# Substitutions in a minibinder against a bacterial IS200-like transposase domain protein

The target is a bacterial transposase IS200-like domain-containing protein.

Target sequence: MPYRKFPPDKGNFYHIYNRSVGQQTIFTCYRDYERALETLNFYSFDKPGIRFSHFYRLNPKEKDNFLNKLEREHTRIMDIIAFCFMPTHIHFAFKEIRDDGITTFMRKFQDSYAKYFNTKYKRVGALFQSMFKAERVLDDKSLVYVVNYIHLNPLKAGIVKTLKDLENYQGCSWTDYIGRRKLNFLNKSHILKQFKNRNDFATSSYSPNYNI

Starting binder: MLTREELLVQVIVIDYYMGFAMFLLSRKGLDEEDKKAYREMKEIYEKAGSANLEELKEIKKELSKIHDKNEERVFR

Predicted structure:
Amino acid sequence: MPYRKFPPDKGNFYHIYNRSVGQQTIFTCYRDYERALETLNFYSFDKPGIRFSHFYRLNPKEKDNFLNKLEREHTRIMDIIAFCFMPTHIHFAFKEIRDDGITTFMRKFQDSYAKYFNTKYKRVGALFQSMFKAERVLDDKSLVYVVNYIHLNPLKAGIVKTLKDLENYQGCSWTDYIGRRKLNFLNKSHILKQFKNRNDFATSSYSPNYNI
Amino acid sequence: MLTREELLVQVIVIDYYMGFAMFLLSRKGLDEEDKKAYREMKEIYEKAGSANLEELKEIKKELSKIHDKNEERVFR
């Protein structure tokens, strides 16, 4: 159940981004995106209780059981509102829950993914720029715009050519917002509470200001 | 070929550029160049509310110029 008490939440929302060193491509195939998604979920919990390398080696049923246990028994250090993994950079929209939650997550995510990438592609050195950028999102209207900005990156950049292709882009949370994928770690309620339903959100994201 | 699909893509990309303008206002080091870009992009964006397909293409072109200049500045 995604039911929550209403905190004073306007100071806790952030648009997060970082890019690769030297504009290197860092997500090259389905498996790289899959690893990024697993890493995103795993490190969003305060104390998972095992190393990510051990979690990664679990079979699919064991992984599901472990993550379900975390969902029941552990607290996230931030809410994941939206994400986009572009070939050379990453964007997130987060709500910070724990002090330093975003900084802690970003360090662990970037270190873990870089280790995976360097091992797989026989590479050494930093994969991400040393300082991620975080911009505070001041109100609900701005949050909707930031989430739409994140989701539409692949279409604007030409990684996908049509809205239908965007609906199936593995690295983007748009797929989840329109209901084609269900990532349990994605908190859609901060956005969807502002709309009648997800179709209303999807329509408003690209249509309502233009009487065409 | 498919005019409706083409029109939707124009609108989507125009909204993407407005999202970037909103992002500029949320930057930690918000400066006068960010504010200027936002004002310019918002003025252009507001033209889209009554635009036909050809006007939307021109609006997108205007927005892309401002976006690309400022994206290069911000993400460097």

All structures and binding effects here are computed rather than measured, so they could be mistaken.

## Variant 1: E5->K

E5->K reverses a charge early in binder helix 1. The starting design cannot be placed reliably on the target, so E5 has no known partner. With lysine, the binder is predicted to bind less readily. Its placement stays uncertain, leaving no contact to explain the drop, and the starting design remains the running best.

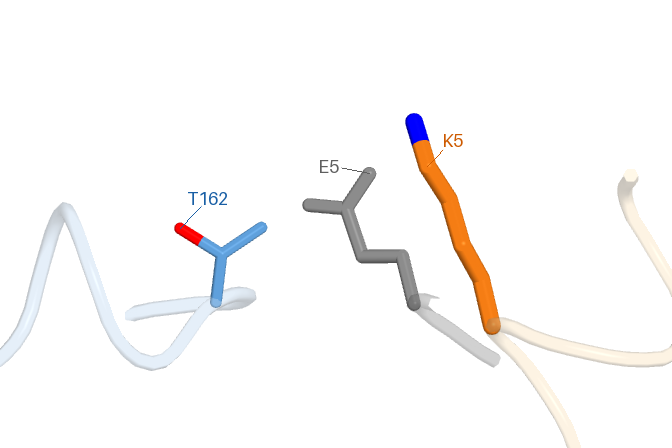
E5->K near target T162, with the old side chain in gray, the new one in orange and target residues in blue. Dashes in these pictures mark polar contacts in a single prediction; some don't hold up in repeat predictions, and the text doesn't count them.

## Variant 2: I12->T

I12->T puts a smaller, more polar side chain in helix 1, where the isoleucine has no dependable contacts. For this substitution, predicted binding is about steady. Threonine keeps the branched shape and adds a hydroxyl, but no clear binding mode emerges, and I12 stays.

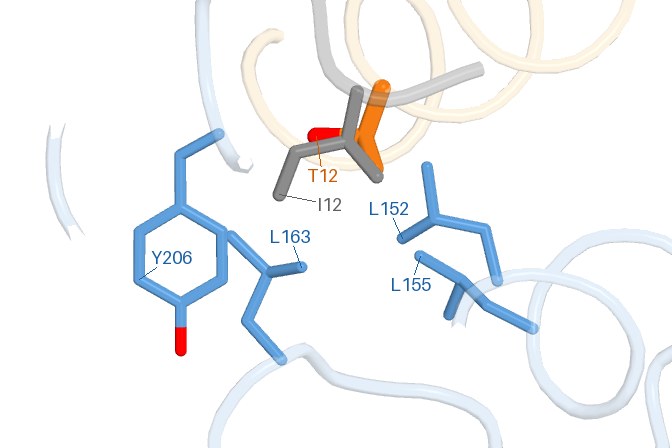
I12->T with target L152, L155, L163 and Y206.

## Variant 3: D15->I

D15->I trades a helix 1 acid, whose partners are unresolved, for a hydrophobic residue. The computed verdict is neutral. Removing this charge does not settle the binder onto the target, and the substitution is not carried forward.

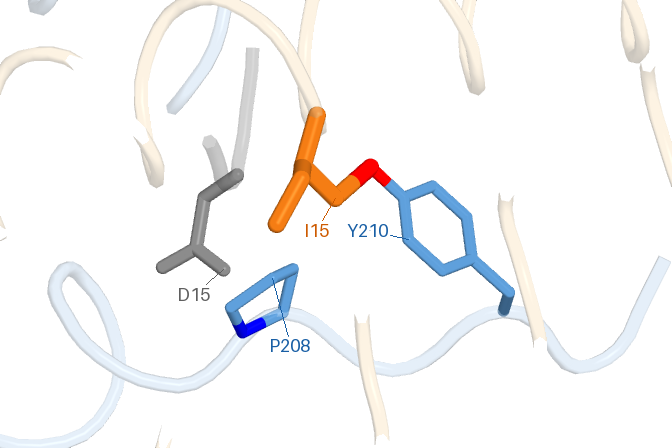
D15->I with target P208 and Y210, the old binder superimposed on the new pose.

## Variant 4: F20->L

F20->L replaces a helix 1 aromatic ring that has no assignable contacts in the starting design. What follows for predicted binding is impairment. Leucine is still hydrophobic, so the ring's size or flat face may matter, though the docking is too uncertain to show how. F20 stays.

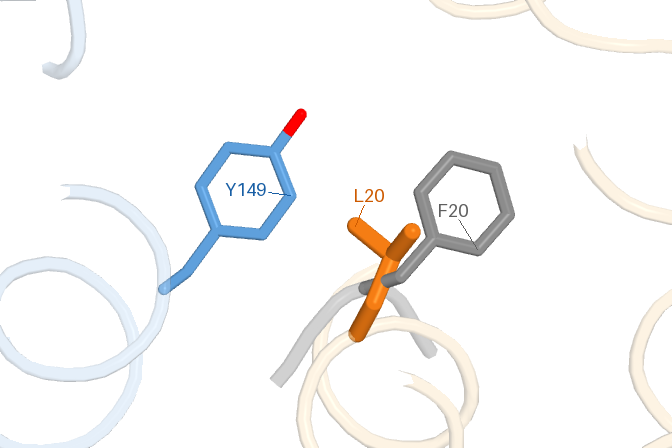
F20->L beside target Y149.

## Variant 5: Y45->F

Y45->F removes a hydroxyl from helix 2, at a position with no established target partner. This makes the binder bind worse in the prediction. Neither version has a trustworthy placement, so the hydroxyl's role is unexplained, and tyrosine is retained.

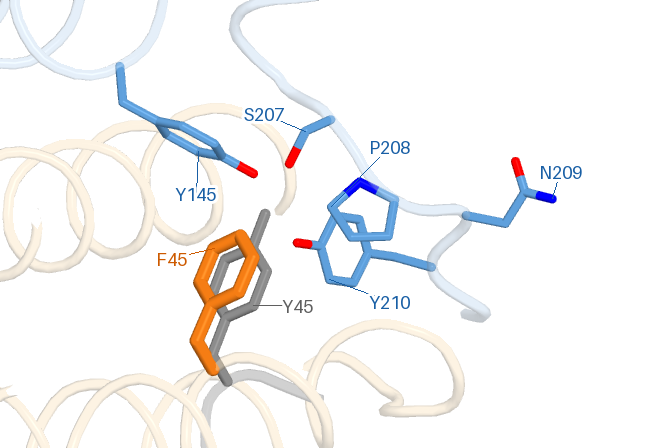
Y45->F with target Y145, S207, P208, N209 and Y210.

## Variant 6: F75->N

F75->N exchanges a ring near the end of helix 3, its contacts undetermined, for a small polar amide. The binder is now expected to bind less readily. Lost hydrophobic surface is a plausible cause, although the complex remains poorly defined. F75 stays.

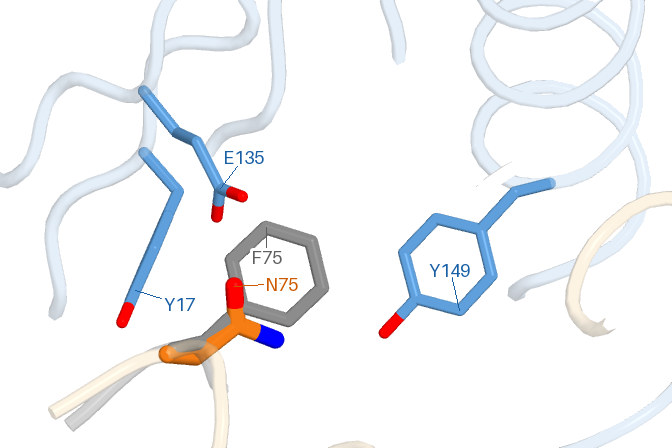
F75->N with target Y17, E135 and Y149, the old binder overlaid on the new pose.

## Variant 7: A48->I

A48->I adds hydrophobic bulk to helix 2, where the alanine has no reliable target neighbors. Modelled binding holds roughly steady. The larger side chain brings no definite interface, so the running best is unchanged.

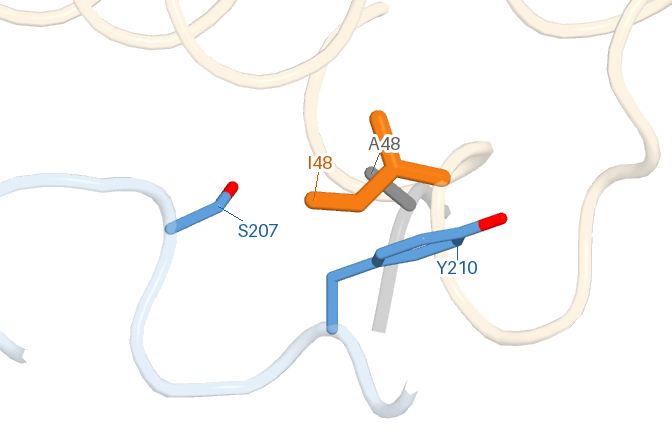
A48->I with target S207 and Y210.

## Variant 8: V11->F

V11->F enlarges a hydrophobic helix 1 residue whose contacts are unresolved. The predicted verdict is neutral. The binder's position is still doubtful, and a ring seems tolerated without being useful. Valine is kept.

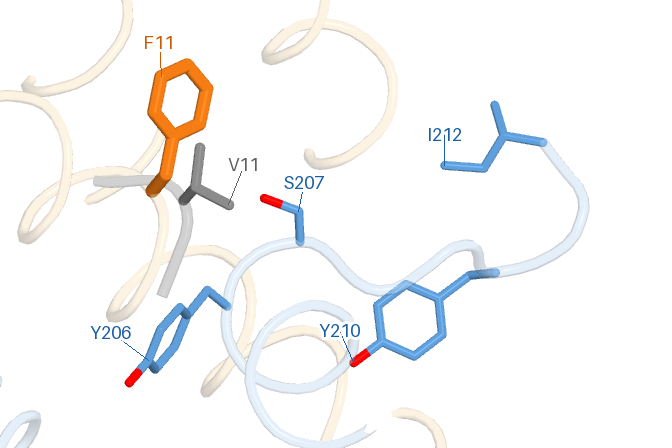
V11->F with target Y206, S207, Y210 and I212.

## Variant 9: V11->E

V11->E turns that same valine, still without known partners, into an acid. The computed result is impaired binding. No reliable contacts appear, but since phenylalanine is tolerated and glutamate is not, the position probably prefers a nonpolar side chain. V11 stays again.

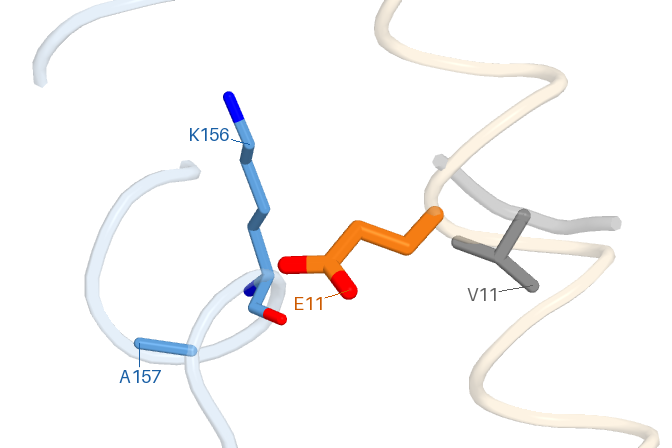
V11->E with target K156 and A157, the old binder laid over the new pose.

## Variant 10: F23->E

F23->E puts a carboxylate late in helix 1, replacing a ring whose contacts cannot be read from the starting design. The substitution is predicted to make binding worse. Burying a charge where a ring belongs would be costly, but with the placement unsettled that is only a guess. The starting design is still the running best.

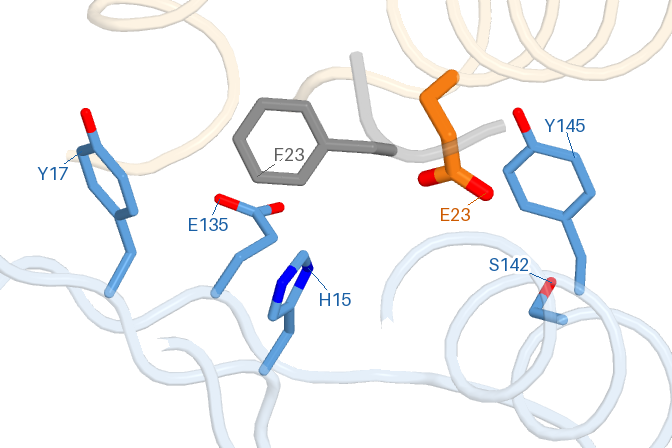
F23->E with target H15, Y17, E135, S142 and Y145.

## Variant 11: I14->R

I14->R swaps a helix 1 isoleucine with no defined partner for a long, positively charged side chain. The binder is now predicted to bind more readily.

The complex also takes on a credible arrangement, with R14 resting against P208 in a target loop. Arginine's reach may be what helps, since its hydrocarbon stem can lie along a proline while its charged tip stays in polar surroundings. This variant becomes the running best.

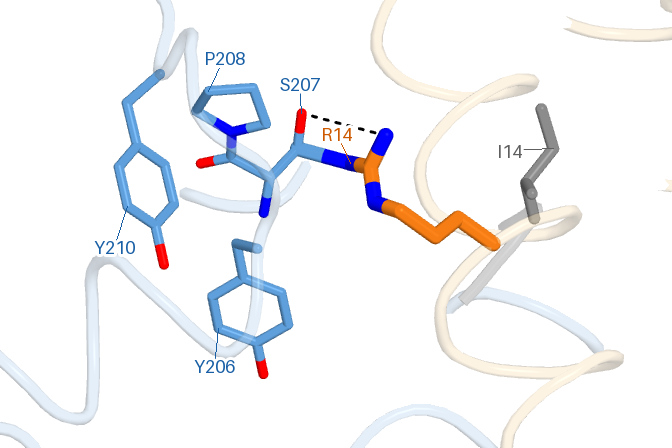
I14->R with target Y206, S207, P208 and Y210.

## Variant 12: K28->E

K28->E reverses a charge in the loop after helix 1. In the running best, K28 lies against target R136, bringing positive charges close together. For this substitution, predicted binding is higher.

E28 still touches target R136, but their charges are now complementary. The likely benefit is that the contact survives while the repulsion goes. It is carried forward alongside R14.

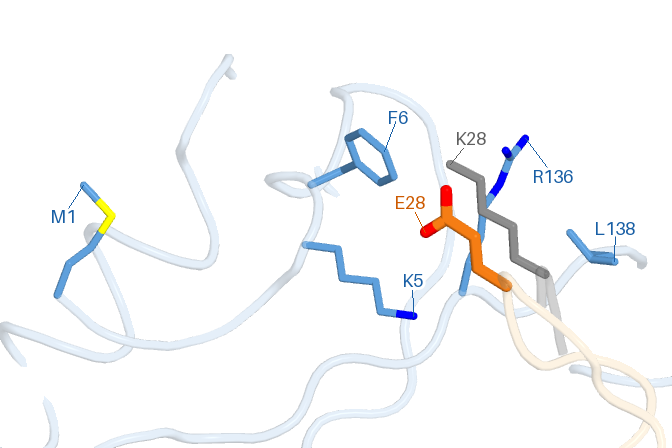
K28->E with target M1, K5, F6, R136 and L138.

## Variant 13: L30->Y

L30->Y places a larger, aromatic residue in the same loop, where leucine makes no consistent contact with the target. The computed verdict is a loss.

Tyrosine finds no lasting partner either. The binder shifts, and its V11 comes away from target L152 and Y206. The cost therefore looks indirect, perhaps through a change in how the loop positions helix 1. L30 stays.

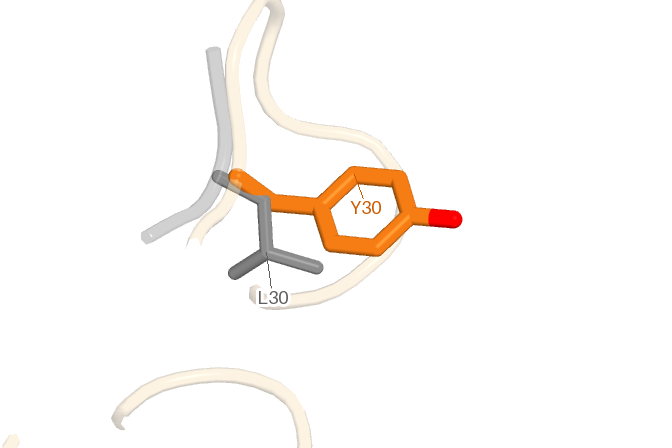
L30->Y, with no target residue near enough to draw.

## Variant 14: E71->F

E71->F replaces a helix 3 glutamate that hydrogen-bonds to target Y149. What follows is a large enhancement of predicted binding.

F71 sits against Y17 and H91 on the target's strands. Helix 1 gains contacts too: binder R14 with target I212, binder D15 with target Y206, and binder F23 with target V137. Meanwhile, target K156 loses its contact with the binder's own Y17 and its salt bridge to binder D68.

A phenyl ring probably suits this aromatic patch better than a carboxylate does, and the adjusted fit apparently outweighs the polar interactions given up. The running best now carries R14, E28 and F71.

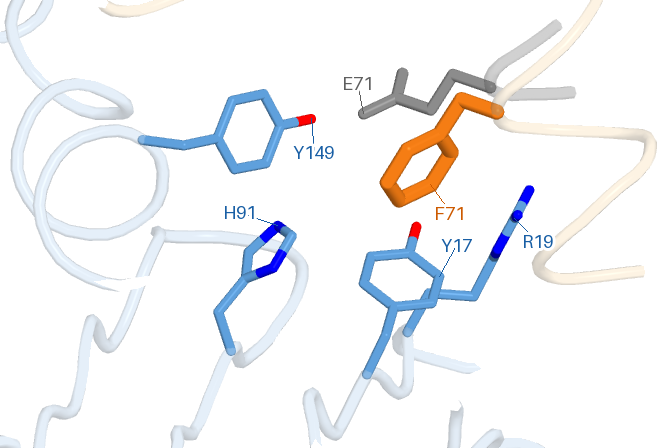
E71->F with target Y17, R19, H91 and Y149.

## Variant 15: R14->I

R14->I restores the original helix 1 residue. In the running best, R14 hydrogen-bonds to the backbone of target S207 and Y210 and lies along target Y210 and I212. With isoleucine back, the binder is expected to bind less readily.

I14 has no steady partner, and the binder moves. Its V9 gains target L155 and its I12 gains target L152 and L163, while its L7, L8 and V11 lose target P208, L155 and L152, respectively. Isoleucine's side chain cannot donate hydrogen bonds, which suggests that arginine helps by tethering this target loop. R14 is kept.

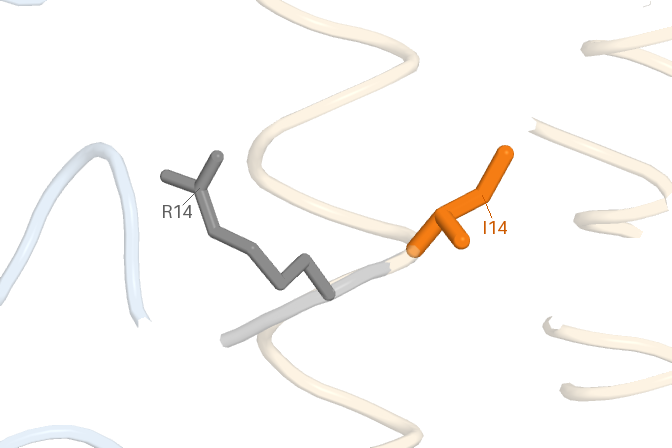
R14->I, the old binder superimposed on the new pose, with no target residue close enough to show.

## Variant 16: F23->M

F23->M substitutes a flexible hydrophobic chain for the helix 1 ring that nestles among target H15, E135, V137 and V146. Predicted binding is much lower.

M23 keeps only target H15, and the binder slides. Binder D15 leaves target Y206, and binder Y16 loses both its hydrogen bond and its packing with target Y149. New contacts form from binder L8, D15 and M18 to target L163, L152 and Y145, respectively, but evidently do not compensate.

Since glutamate also fares poorly here, the site seems to want a broad, rigid, nonpolar side chain, with hydrophobicity alone being insufficient. F23 stays.

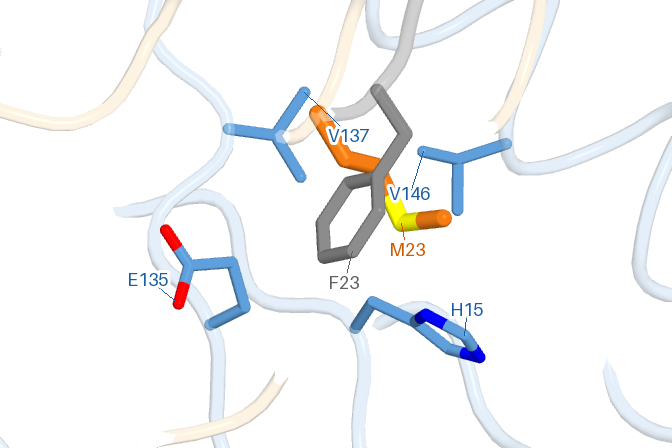
F23->M with target H15, E135, V137 and V146.

## Variant 17: L30->Y

L30->Y is now made in the design containing F71, where the loop leucine still has no persistent target contact. The predicted verdict is a loss.

Y30 again stays clear of any steady partner. Binder R14 gains a hydrogen bond to the backbone of target Y206, and binder S26 and H67 settle against target S142 and Y149, respectively. However, binder L7 loses target P208, and R14 loses target I212. These mixed changes do not clearly explain the result, though an indirect effect on the loop would fit both tests of tyrosine. Leucine is retained.

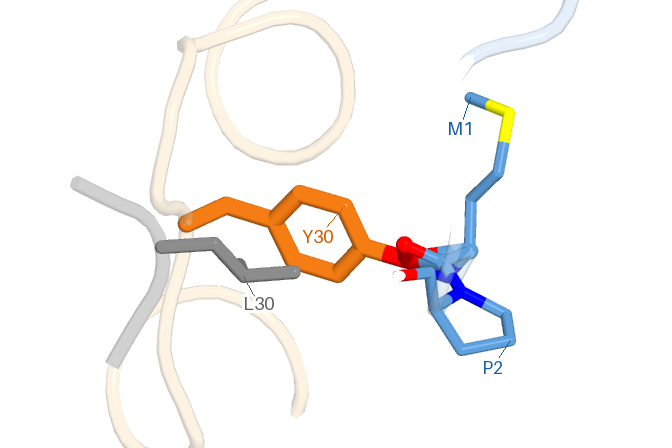
L30->Y with target M1 and P2.

## Variant 18: Y16->A

Y16->A cuts a helix 1 tyrosine back to a methyl group. Y16 hydrogen-bonds to target Y149 and N153, and it fits against both of them as well as target L152 and K156. The substitution makes the binder bind far worse in the prediction.

A16 reaches only target L152. Elsewhere, binder D15 loses target Y206, binder F23 loses target V137, and the backbone hydrogen bond between binder S26 and target L138 disappears. Binder Y17 picks up target K156, and binder H67 and F71 close in on target Y149, without making up the difference.

Tyrosine probably anchors helix 1 through both its ring and its hydroxyl, although alanine removes them together and cannot separate their roles. Y16 stays.

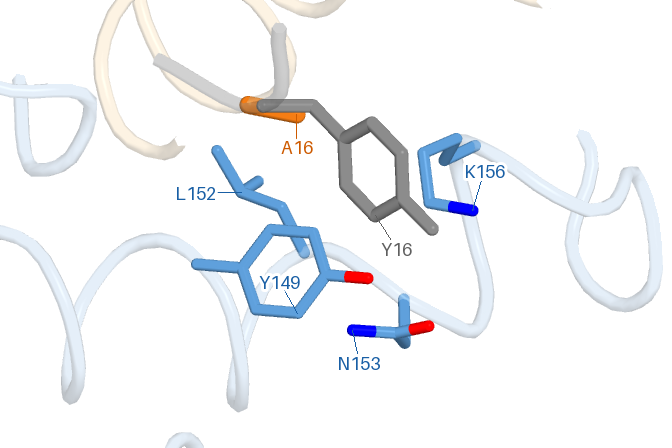
Y16->A with target Y149, L152, N153 and K156.

## The overall best and what the target wants

The best design combines I14->R, K28->E and E71->F. It is predicted to bind far better than the start, with a well-defined modelled interface.

Final binder: MLTREELLVQVIVRDYYMGFAMFLLSREGLDEEDKKAYREMKEIYEKAGSANLEELKEIKKELSKIHDKNFERVFR

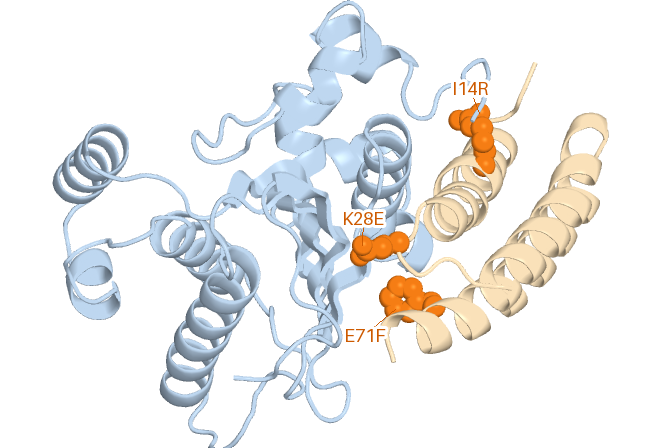
The whole final complex, with the target in pale blue, the binder in pale orange and the side chains changed by I14->R, K28->E and E71->F as orange spheres.

The predictions favor aromatic side chains at binder positions 16, 23 and 71, where the largest effects occur. Y16 combines packing and hydrogen bonding around target Y149 and N153. F23 fills the site between target H15, E135, V137 and V146, and F71 covers target Y17 and H91. Rings also look preferable at binder F20, which meets target Y149, and binder F75, which meets target H15, Y17, K133 and E135. Those final contacts may explain the earlier losses at both positions.

Along helix 1, the modelled interface uses a nonpolar stripe of L7, L8, V11 and I12 against a target surface that includes L152, L155, L163 and Y206. Beside it, arginine is favored at binder position 14, where it can reach the backbone of target S207 and Y210.

Charges are best matched locally. In the final model, binder E28 forms a salt bridge with target R136. Binder R27 pairs with target E135 and binder E72 with target R19, though neither is tested by substitution.

The predictions argue against shrinking the interface aromatics, putting an acid at binder position 11 or 23, or facing target R136 with a lysine. They also disfavor E5->K, L30->Y and Y45->F, so a position outside the final interface is not necessarily free to change.